Client: My target is a bacteriocin resistance YdeI/OmpD-like protein from Verrucomicrobiales: MPDRVVEFQSSAFPKYPNENEDLVNDNCWGKRLAEYVNEHLPEHGVPTNGILCEDWGWLVYLENADFSMFIGCGVMDEGDEDDQDGEASDDDPSKYAMPPSAQPRLPKGVNEFIMFVNAEPGFLKRLFRKVNTAPAVERAEQALKDMMAAAPGMFQSVKWRDTSPK

My starting design is an 81-residue minibinder: MRRPRRPLADGERVPLYIVFRIAFAISRFDVRDPRGRRRIVRILRGFGIPESKIERVLSALESSPSGNLRSVFRILLDILA

Predicted structure:
Amino acid sequence: MPDRVVEFQSSAFPKYPNENEDLVNDNCWGKRLAEYVNEHLPEHGVPTNGILCEDWGWLVYLENADFSMFIGCGVMDEGDEDDQDGEASDDDPSKYAMPPSAQPRLPKGVNEFIMFVNAEPGFLKRLFRKVNTAPAVERAEQALKDMMAAAPGMFQSVKWRDTSPK
Amino acid sequence: MRRPRRPLADGERVPLYIVFRIAFAISRFDVRDPRGRRRIVRILRGFGIPESKIERVLSALESSPSGNLRSVFRILLDILA
Repeated sequence: MPDRVVEFQSSAFPKYPNENEDLVNDNCWGKRLAEYVNEHLPEHGVPTNGILCEDWGWLVYLENADFSMFIGCGVMDEGDEDDQDGEASDDDPSKYAMPPSAQPRLPKGVNEFIMFVNAEPGFLKRLFRKVNTAPAVERAEQALKDMMAAAPGMFQSVKWRDTSPK
Repeated sequence: MRRPRRPLADGERVPLYIVFRIAFAISRFDVRDPRGRRRIVRILRGFGIPESKIERVLSALESSPSGNLRSVFRILLDILA
């Protein structure tokens, strides 16, 4: 099954002033978005079960009896420029760090986010080869679409990207 | 630290959370600098990415007008996912 990613812009989910206290990676934030999904996705038929911070962003656990599912929530924001001054090793990575982007920035206060559905069948389920995650993934994707459509002021420039091989 | 065996066959797709993790790992390095390029290659190999796709990623990164996280993630989506 092709995986799908949704990208959107929003001013509704800024980083919390103290979010770094919860983060594994200071550049991989998005707690407000994950909280919103956790609260509102159930209104569209997909129960949720809390949020967790990862080293790439935040996830929202979905309730599912058959296998583990979550919504991944990530921000496409560039890291703080101060992070590039950190000393990491004898081979100083700052000497070959990416220069600041020349591309136009998003409007002030607007961030770009991604979301995606992840489904992980359990070890025993894999052994039986009877696990089809596609219907649950498609329901979760549709619930995301419905949630976003219900709040168009919060979810702007929405674009779904099909990850199927060309 | 143990690296997984090369789990990816030619047609296998990288899970999206891994694509996003790779994007964060490599977007801080300048592909046009030989040392940055070598670090990017090492990271991609560590995730089990086949050499043909690594070359496609490097070529796309070199051709990109921007090296920010957004551009890197979109390149990786197109090639790895």

How does it sit?

Consultant: Every structure and outcome here is a computer prediction, with binding judged from the modelled interface and never measured. Binder helix 1 lays Leu16, Tyr17 and Phe20 across a hydrophobic patch that includes target Val5, Trp56, Met76, Ile114 and Phe116. Helix 4 adds Leu69, Phe73 and Leu77. Binder Arg21, Arg70 and Arg74 form salt bridges, and the loop after helix 1 pairs its backbone with target Tyr96 and Met98.

Client: What do the binder replacements Arg28Lys, Phe29Tyr and Arg74His do?

Consultant: Predicted affinity rises sharply, and this mutant becomes the baseline. In the loop, Lys28 and Tyr29 keep the old contacts and both reach target Asp85, by a salt bridge and a hydrogen bond respectively. His74 gives up salt bridges to target Glu7 and Glu112, but hydrogen-bonds to Glu7 and probably eases repulsion from target Arg161. Binder Leu69 also gains contact with target Glu78. The credit can't be divided.

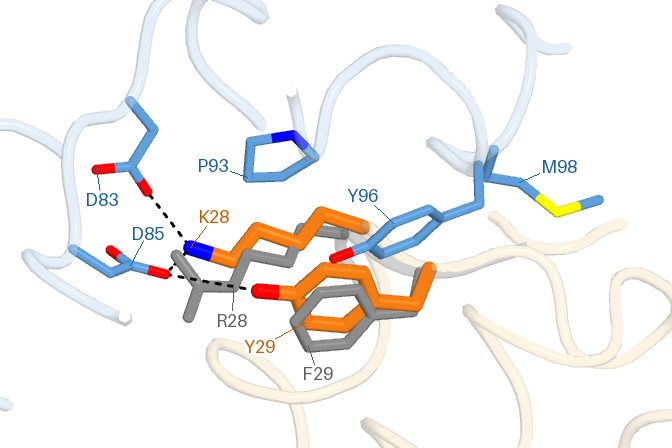
Arg28Lys and Phe29Tyr near target Asp85, Tyr96 and Met98, with old side chains gray, new ones orange and target residues blue. In every panel, a dashed line is a polar contact in that particular model; some don't hold up in repeat predictions, and the text doesn't count them.

Client: And Tyr17His with Asn68Ser?

Consultant: That pair underperforms in silico. His17 retains the aromatic neighbors but loses tyrosine's contact with target Asn118 and its hydrogen bond to target Glu120, perhaps for lack of reach. Binder loop position 68 only grazes the target either way.

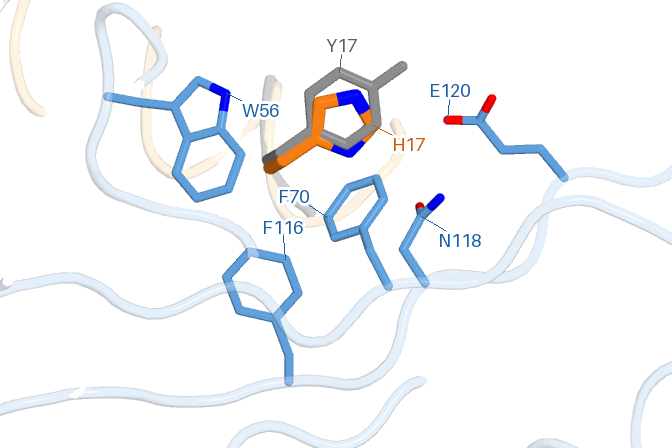
Tyr17His among target Trp56, Phe70, Phe116, Asn118 and Glu120.

Client: What about Arg35Glu, Asn68Ser and Asp78Arg?

Consultant: Predicted affinity falls steeply, and the binder docks differently. Position 35, in helix 2, leaves target Tyr96, while Ser68 brushes target Glu120. In helix 4, Asp78 has a salt bridge to target Arg161 that arginine loses. Putting like charges together there may contribute.

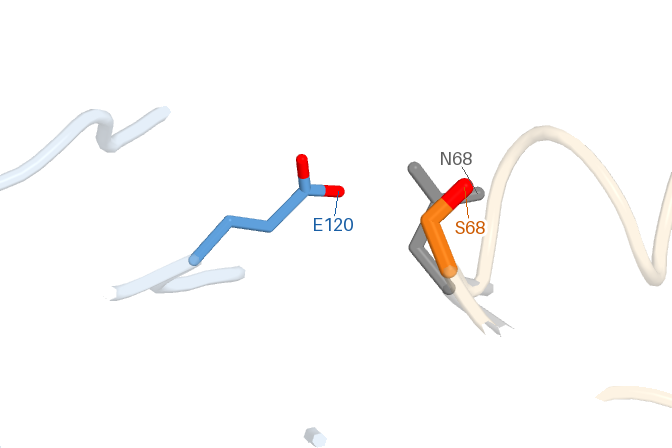
Asn68Ser near target Glu120, with the old binder laid onto the new pose.

Client: How do Leu16Phe and Arg39Met fare?

Consultant: They are computed to be unfavorable. Phe16 keeps leucine's neighbors and adds target Arg4 and Thr163, but binder Ala81 loses its contact with Thr163. In helix 2, Met39 rests against target Tyr96 without arginine's hydrogen bond. Either the bulk or the missing bond could matter.

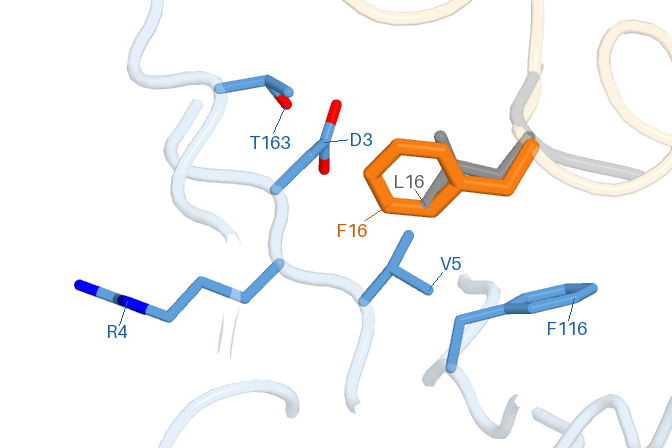
Leu16Phe beside target Asp3, Arg4, Val5, Phe116 and Thr163.

Client: Tyr17Phe, Arg32His and Asp78Glu?

Consultant: This is expected to be a much weaker binder. In the baseline, Tyr17 bonds to target Glu120, loop residue Arg32 skims target Met98, and Asp78 pairs with target Arg161. Phenylalanine lacks the hydroxyl for that first bond, but the mutant can't be placed reliably, so its contacts are unknown.

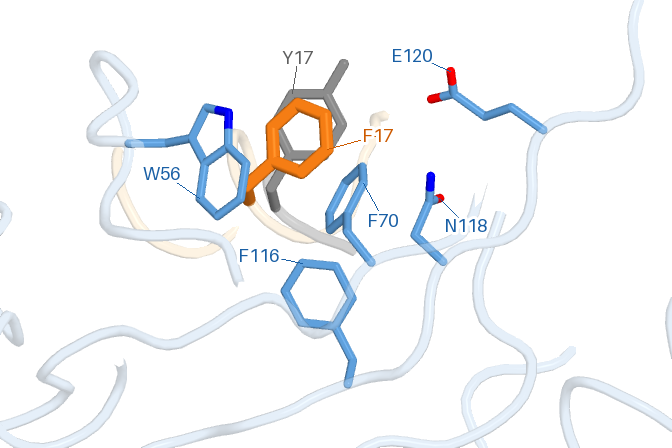
Tyr17Phe with target Trp56, Phe116, Asn118 and Glu120.

Client: What happens with Arg13Met, Leu16Met and Arg70Gln?

Consultant: Predicted affinity drops a long way, again without a trustworthy arrangement. Baseline Arg13, in the loop before helix 1, bonds to the backbone of target Met1 and pairs with target Asp3, while Arg70 pairs with target Glu7 and Glu112. Removing both charges plausibly hurts, though a more flexible side chain at 16, beside target Val5, may also count.

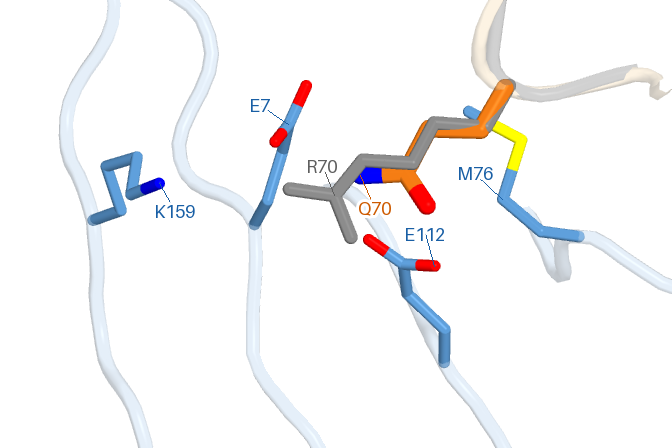
Arg70Gln near target Glu7, Met76 and Glu112, with the mutant laid onto the earlier pose.

Client: And Tyr17Phe, Phe24Leu and Arg56Asp?

Consultant: The mutant underperforms badly in silico and sits in another orientation. Phe17 loses the bond to target Glu120. Position 24, in helix 1, trades target Asn27 and Cys28 for Val5 and Met76. Binder position 56, in helix 3, has no lasting contact before or after. The cause of the shift isn't isolated.

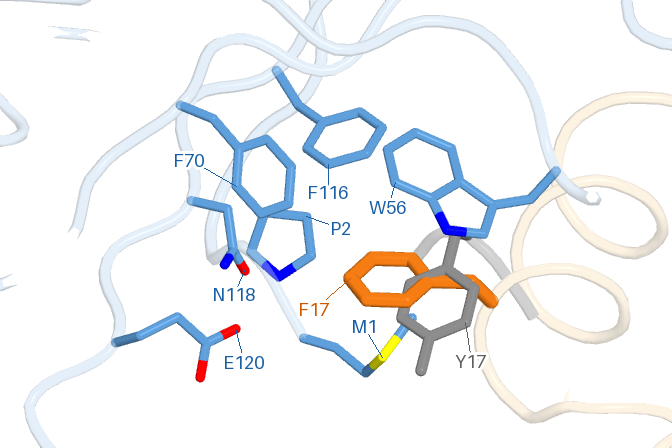
Tyr17Phe with target Met1, Trp56, Phe116 and Glu120.

Client: How about Phe24Ile with Asn68Ser?

Consultant: This one outperforms the baseline in silico, so both replacements carry forward. Ile24 keeps target Cys28 and exchanges Asn27 for Trp56, suggesting that its branched side chain fits well against the indole ring. Ser68, like asparagine, only grazes target Glu78. Ile24 has the clearer structural change, but it isn't tested alone.

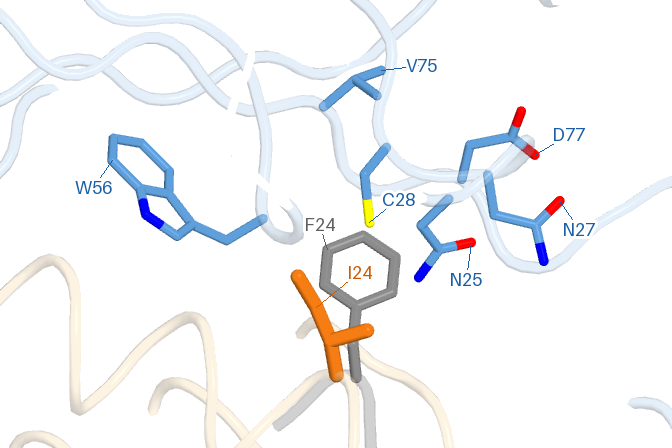
Phe24Ile near target Asn27, Cys28 and Trp56.

Client: Asp33His, Arg35Glu and Ser63Arg?

Consultant: Predicted affinity is about level, and the baseline stays. Loop position 33 and nearby 35 still lean on target Tyr96, and position 63 in helix 3 remains out of steady contact. Binder Arg13 loses its salt bridge to target Asp3 at no evident cost.

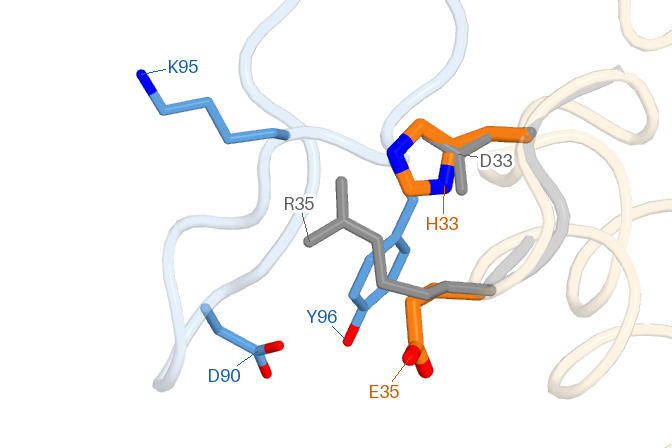
Arg35Glu and Asp33His near target Asp90, Lys95 and Tyr96.

Client: What if it's only Asp33His and Arg35Glu?

Consultant: They are computed to be roughly neutral. Both still touch target Tyr96, so that contact appears to care little about their charge. This also makes Arg35Glu an unlikely sole cause of the earlier drop alongside Asp78Arg.

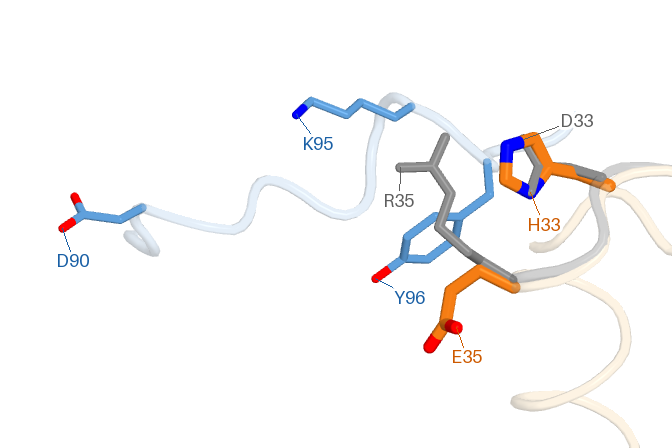
Arg35Glu and Asp33His with target Asp90, Lys95 and Tyr96.

Client: And Pro4Asn, Asp33His and Arg70Lys?

Consultant: Expected binding hardly changes. Lys70 preserves the salt bridge to target Glu112 and also lies against target Met76, so lysine seems an adequate substitute. His33 stays on target Tyr96, and binder loop position 4 makes no stable contact in either form.

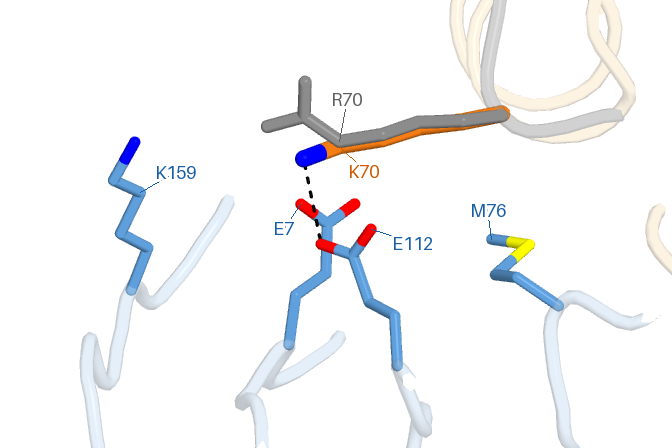
Arg70Lys near target Glu7, Met76, Glu112 and Lys159.

Client: What do Phe20Asn and Ile24Lys do?

Consultant: They are computed to be highly unfavorable, with no dependable docking. Baseline Phe20 covers target Trp56, Gly74, Met76 and Ile114, and Ile24 shares Trp56. Polar or charged groups probably suit this greasy surface poorly, since burying them costs their bonds to water.

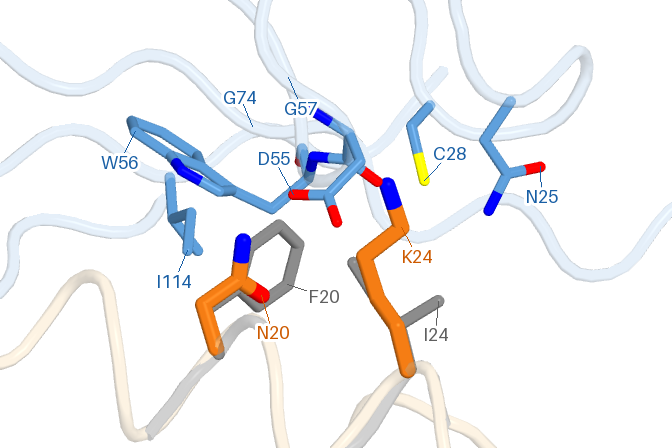
Phe20Asn and Ile24Lys near target Cys28, Trp56 and Ile114, with the mutant laid onto the earlier pose.

Client: Arg13Pro, Tyr17His and Asp33His?

Consultant: Predicted affinity falls. Pro13 loses arginine's hold on target Met1 and Asp3. His17 hydrogen-bonds to target Asn118 but no longer to Glu120. His33 adds target Lys95 and is tolerated in other mutants, which points toward 13, 17 or both.

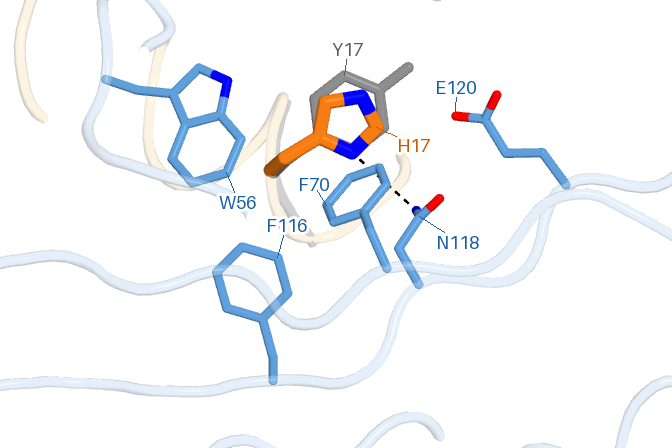
Tyr17His beside target Trp56, Phe116, Asn118 and Glu120.

Client: What about Phe20Ile, Arg70Phe and Phe73Tyr?

Consultant: A far weaker binder is expected, and its placement is too uncertain to read. Chemically, position 20 loses its ring, and position 70 loses the charge that pairs with target Glu112. Position 73 gains a hydroxyl where phenylalanine meets the nonpolar target residues Val5, Met76 and Ile114. Any of these could hurt.

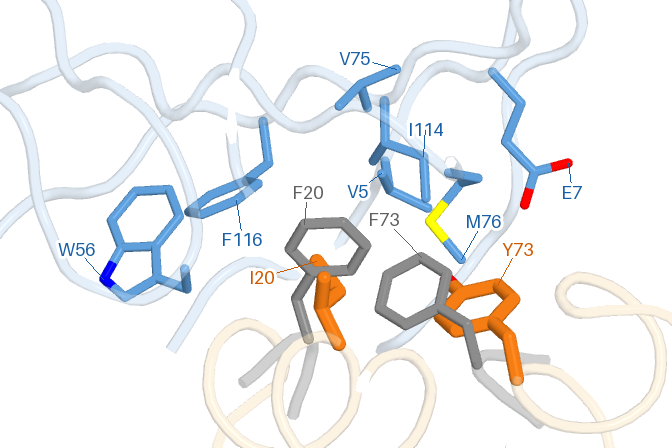
Phe20Ile and Phe73Tyr among target Val5, Trp56, Met76 and Ile114.

Client: And Phe20Tyr with Leu77Tyr?

Consultant: In silico, the pair underperforms by a wide margin. Tyr20 keeps its neighbors, adds target Phe116 and bonds to the backbone of target Val75. Tyr77 extends from target Val5 to Arg161 and Thr163. Those gains don't explain the result, though binder Leu69 loses its grip on target Glu78, hinting that extra bulk disturbs the seating of helix 4.

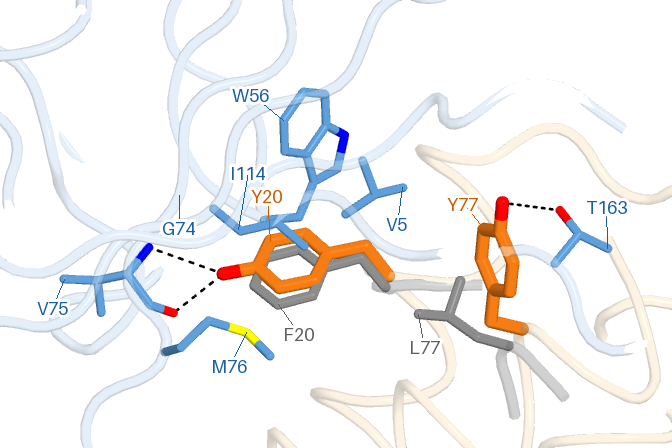
Phe20Tyr and Leu77Tyr near target Val5, Trp56, Val75 and Thr163.

Client: Asp10Glu, Arg35Glu and Arg70Lys?

Consultant: Predicted affinity holds about steady. Lys70 again pairs with target Glu112, and loop position 10 stays uninvolved. Glu35 slips off target Tyr96 and binder Leu69 stops nestling against target Glu78, so those contacts look dispensable here.

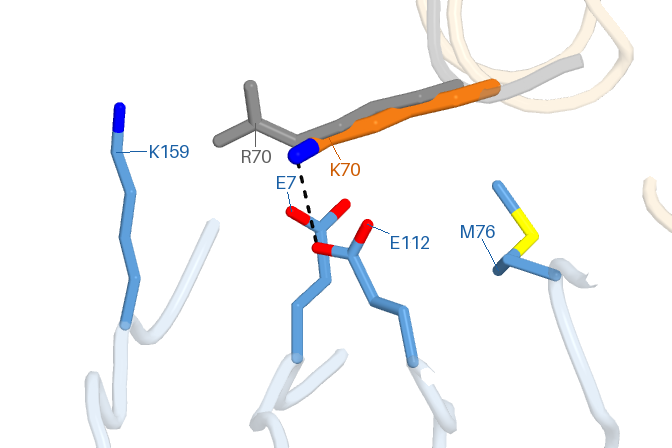
Arg70Lys with target Glu7, Met76, Glu112 and Lys159.

Client: How do Phe20Ile and Arg39Met come out?

Consultant: The combination is computed to be unfavorable. Ile20 keeps target Trp56 and Ile114 and adds Phe116, but loses Gly74 and Met76, probably because it can't span what the ring does. Met39 drops a faint contact with target Tyr96. Binder Tyr17 and Leu69 also lose packing against target Phe70 and Glu78, respectively.

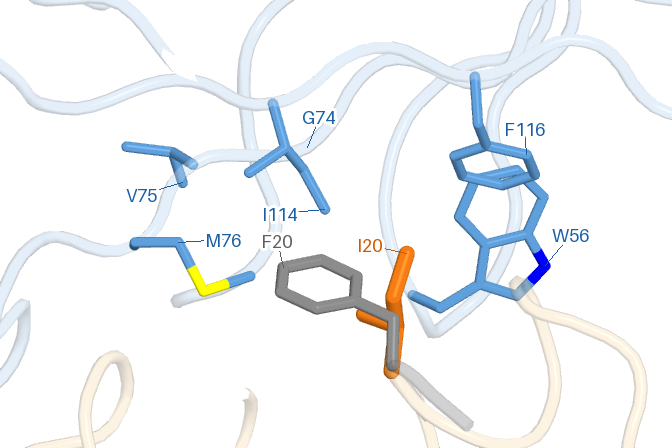
Phe20Ile among target Trp56, Gly74, Met76, Ile114 and Phe116.

Client: And Asp33Ile, Gly36Val and Ser68Ala?

Consultant: Predicted affinity falls greatly, and the binder repositions. Ile33 leaves target Tyr96, and Ala68 loses a light touch on target Glu78. In helix 2, Gly36 skims target Tyr96, whereas Val36 brushes target Gln103. Valine may crowd the space that Tyr96 uses, but that is conjecture.

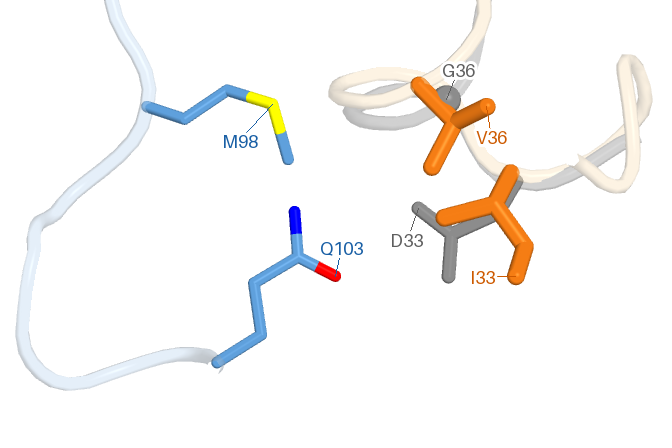
Asp33Ile and Gly36Val near target Met98 and Gln103, with the old binder laid onto the new pose.

Client: Which design is best overall?

Consultant: The one carrying Phe24Ile, Arg28Lys, Phe29Tyr, Asn68Ser and Arg74His: MRRPRRPLADGERVPLYIVFRIAIAISKYDVRDPRGRRRIVRILRGFGIPESKIERVLSALESSPSGSLRSVFHILLDILA

It is expected to be a much stronger binder than the start, and its interface is modelled with confidence. The contacts with target Asp85 don't persist in it, so they are a doubtful explanation for the gain.

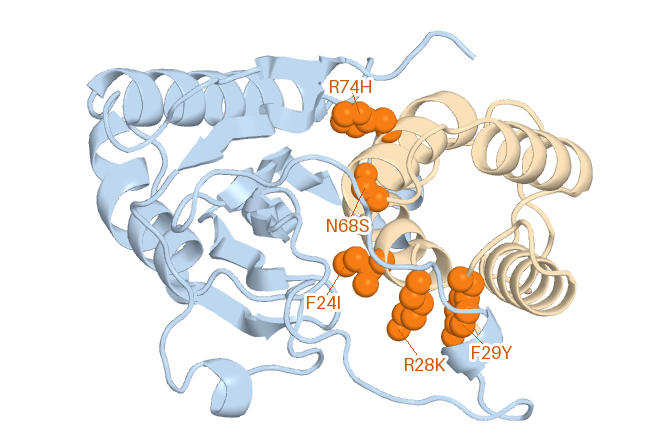
The final complex, with the target pale blue, the binder pale orange and side chains that differ from the start as orange spheres.

Client: So what does this target want from a binder?

Consultant: The predictions favor a closely fitted hydrophobic core: binder Leu16, Phe20, Ile24, Leu69, Phe73 and Leu77 over target Val5, Trp56, Met76, Ile114 and Phe116. They favor tyrosine at binder position 17, with its ring among target aromatics and its hydroxyl reaching target Glu120.

Around that core, the preferred design has Arg13 near the target's N-terminus, Arg21 at target Asp55, a positive residue at 70 for target Glu112, and histidine at 74 beside target Arg161. Its loop of Lys28, Tyr29 and Asp30 runs along target Tyr96 and Met98, while binder positions 33 and 35 tolerate some changes of charge.

The predictions disfavor mutants that make the core more polar or bulkier, remove the ring at 20 or the hydroxyl at 17, neutralize 70, or replace binder Asp78 or Arg39. Because these replacements come in groups, each single-position preference remains an inference.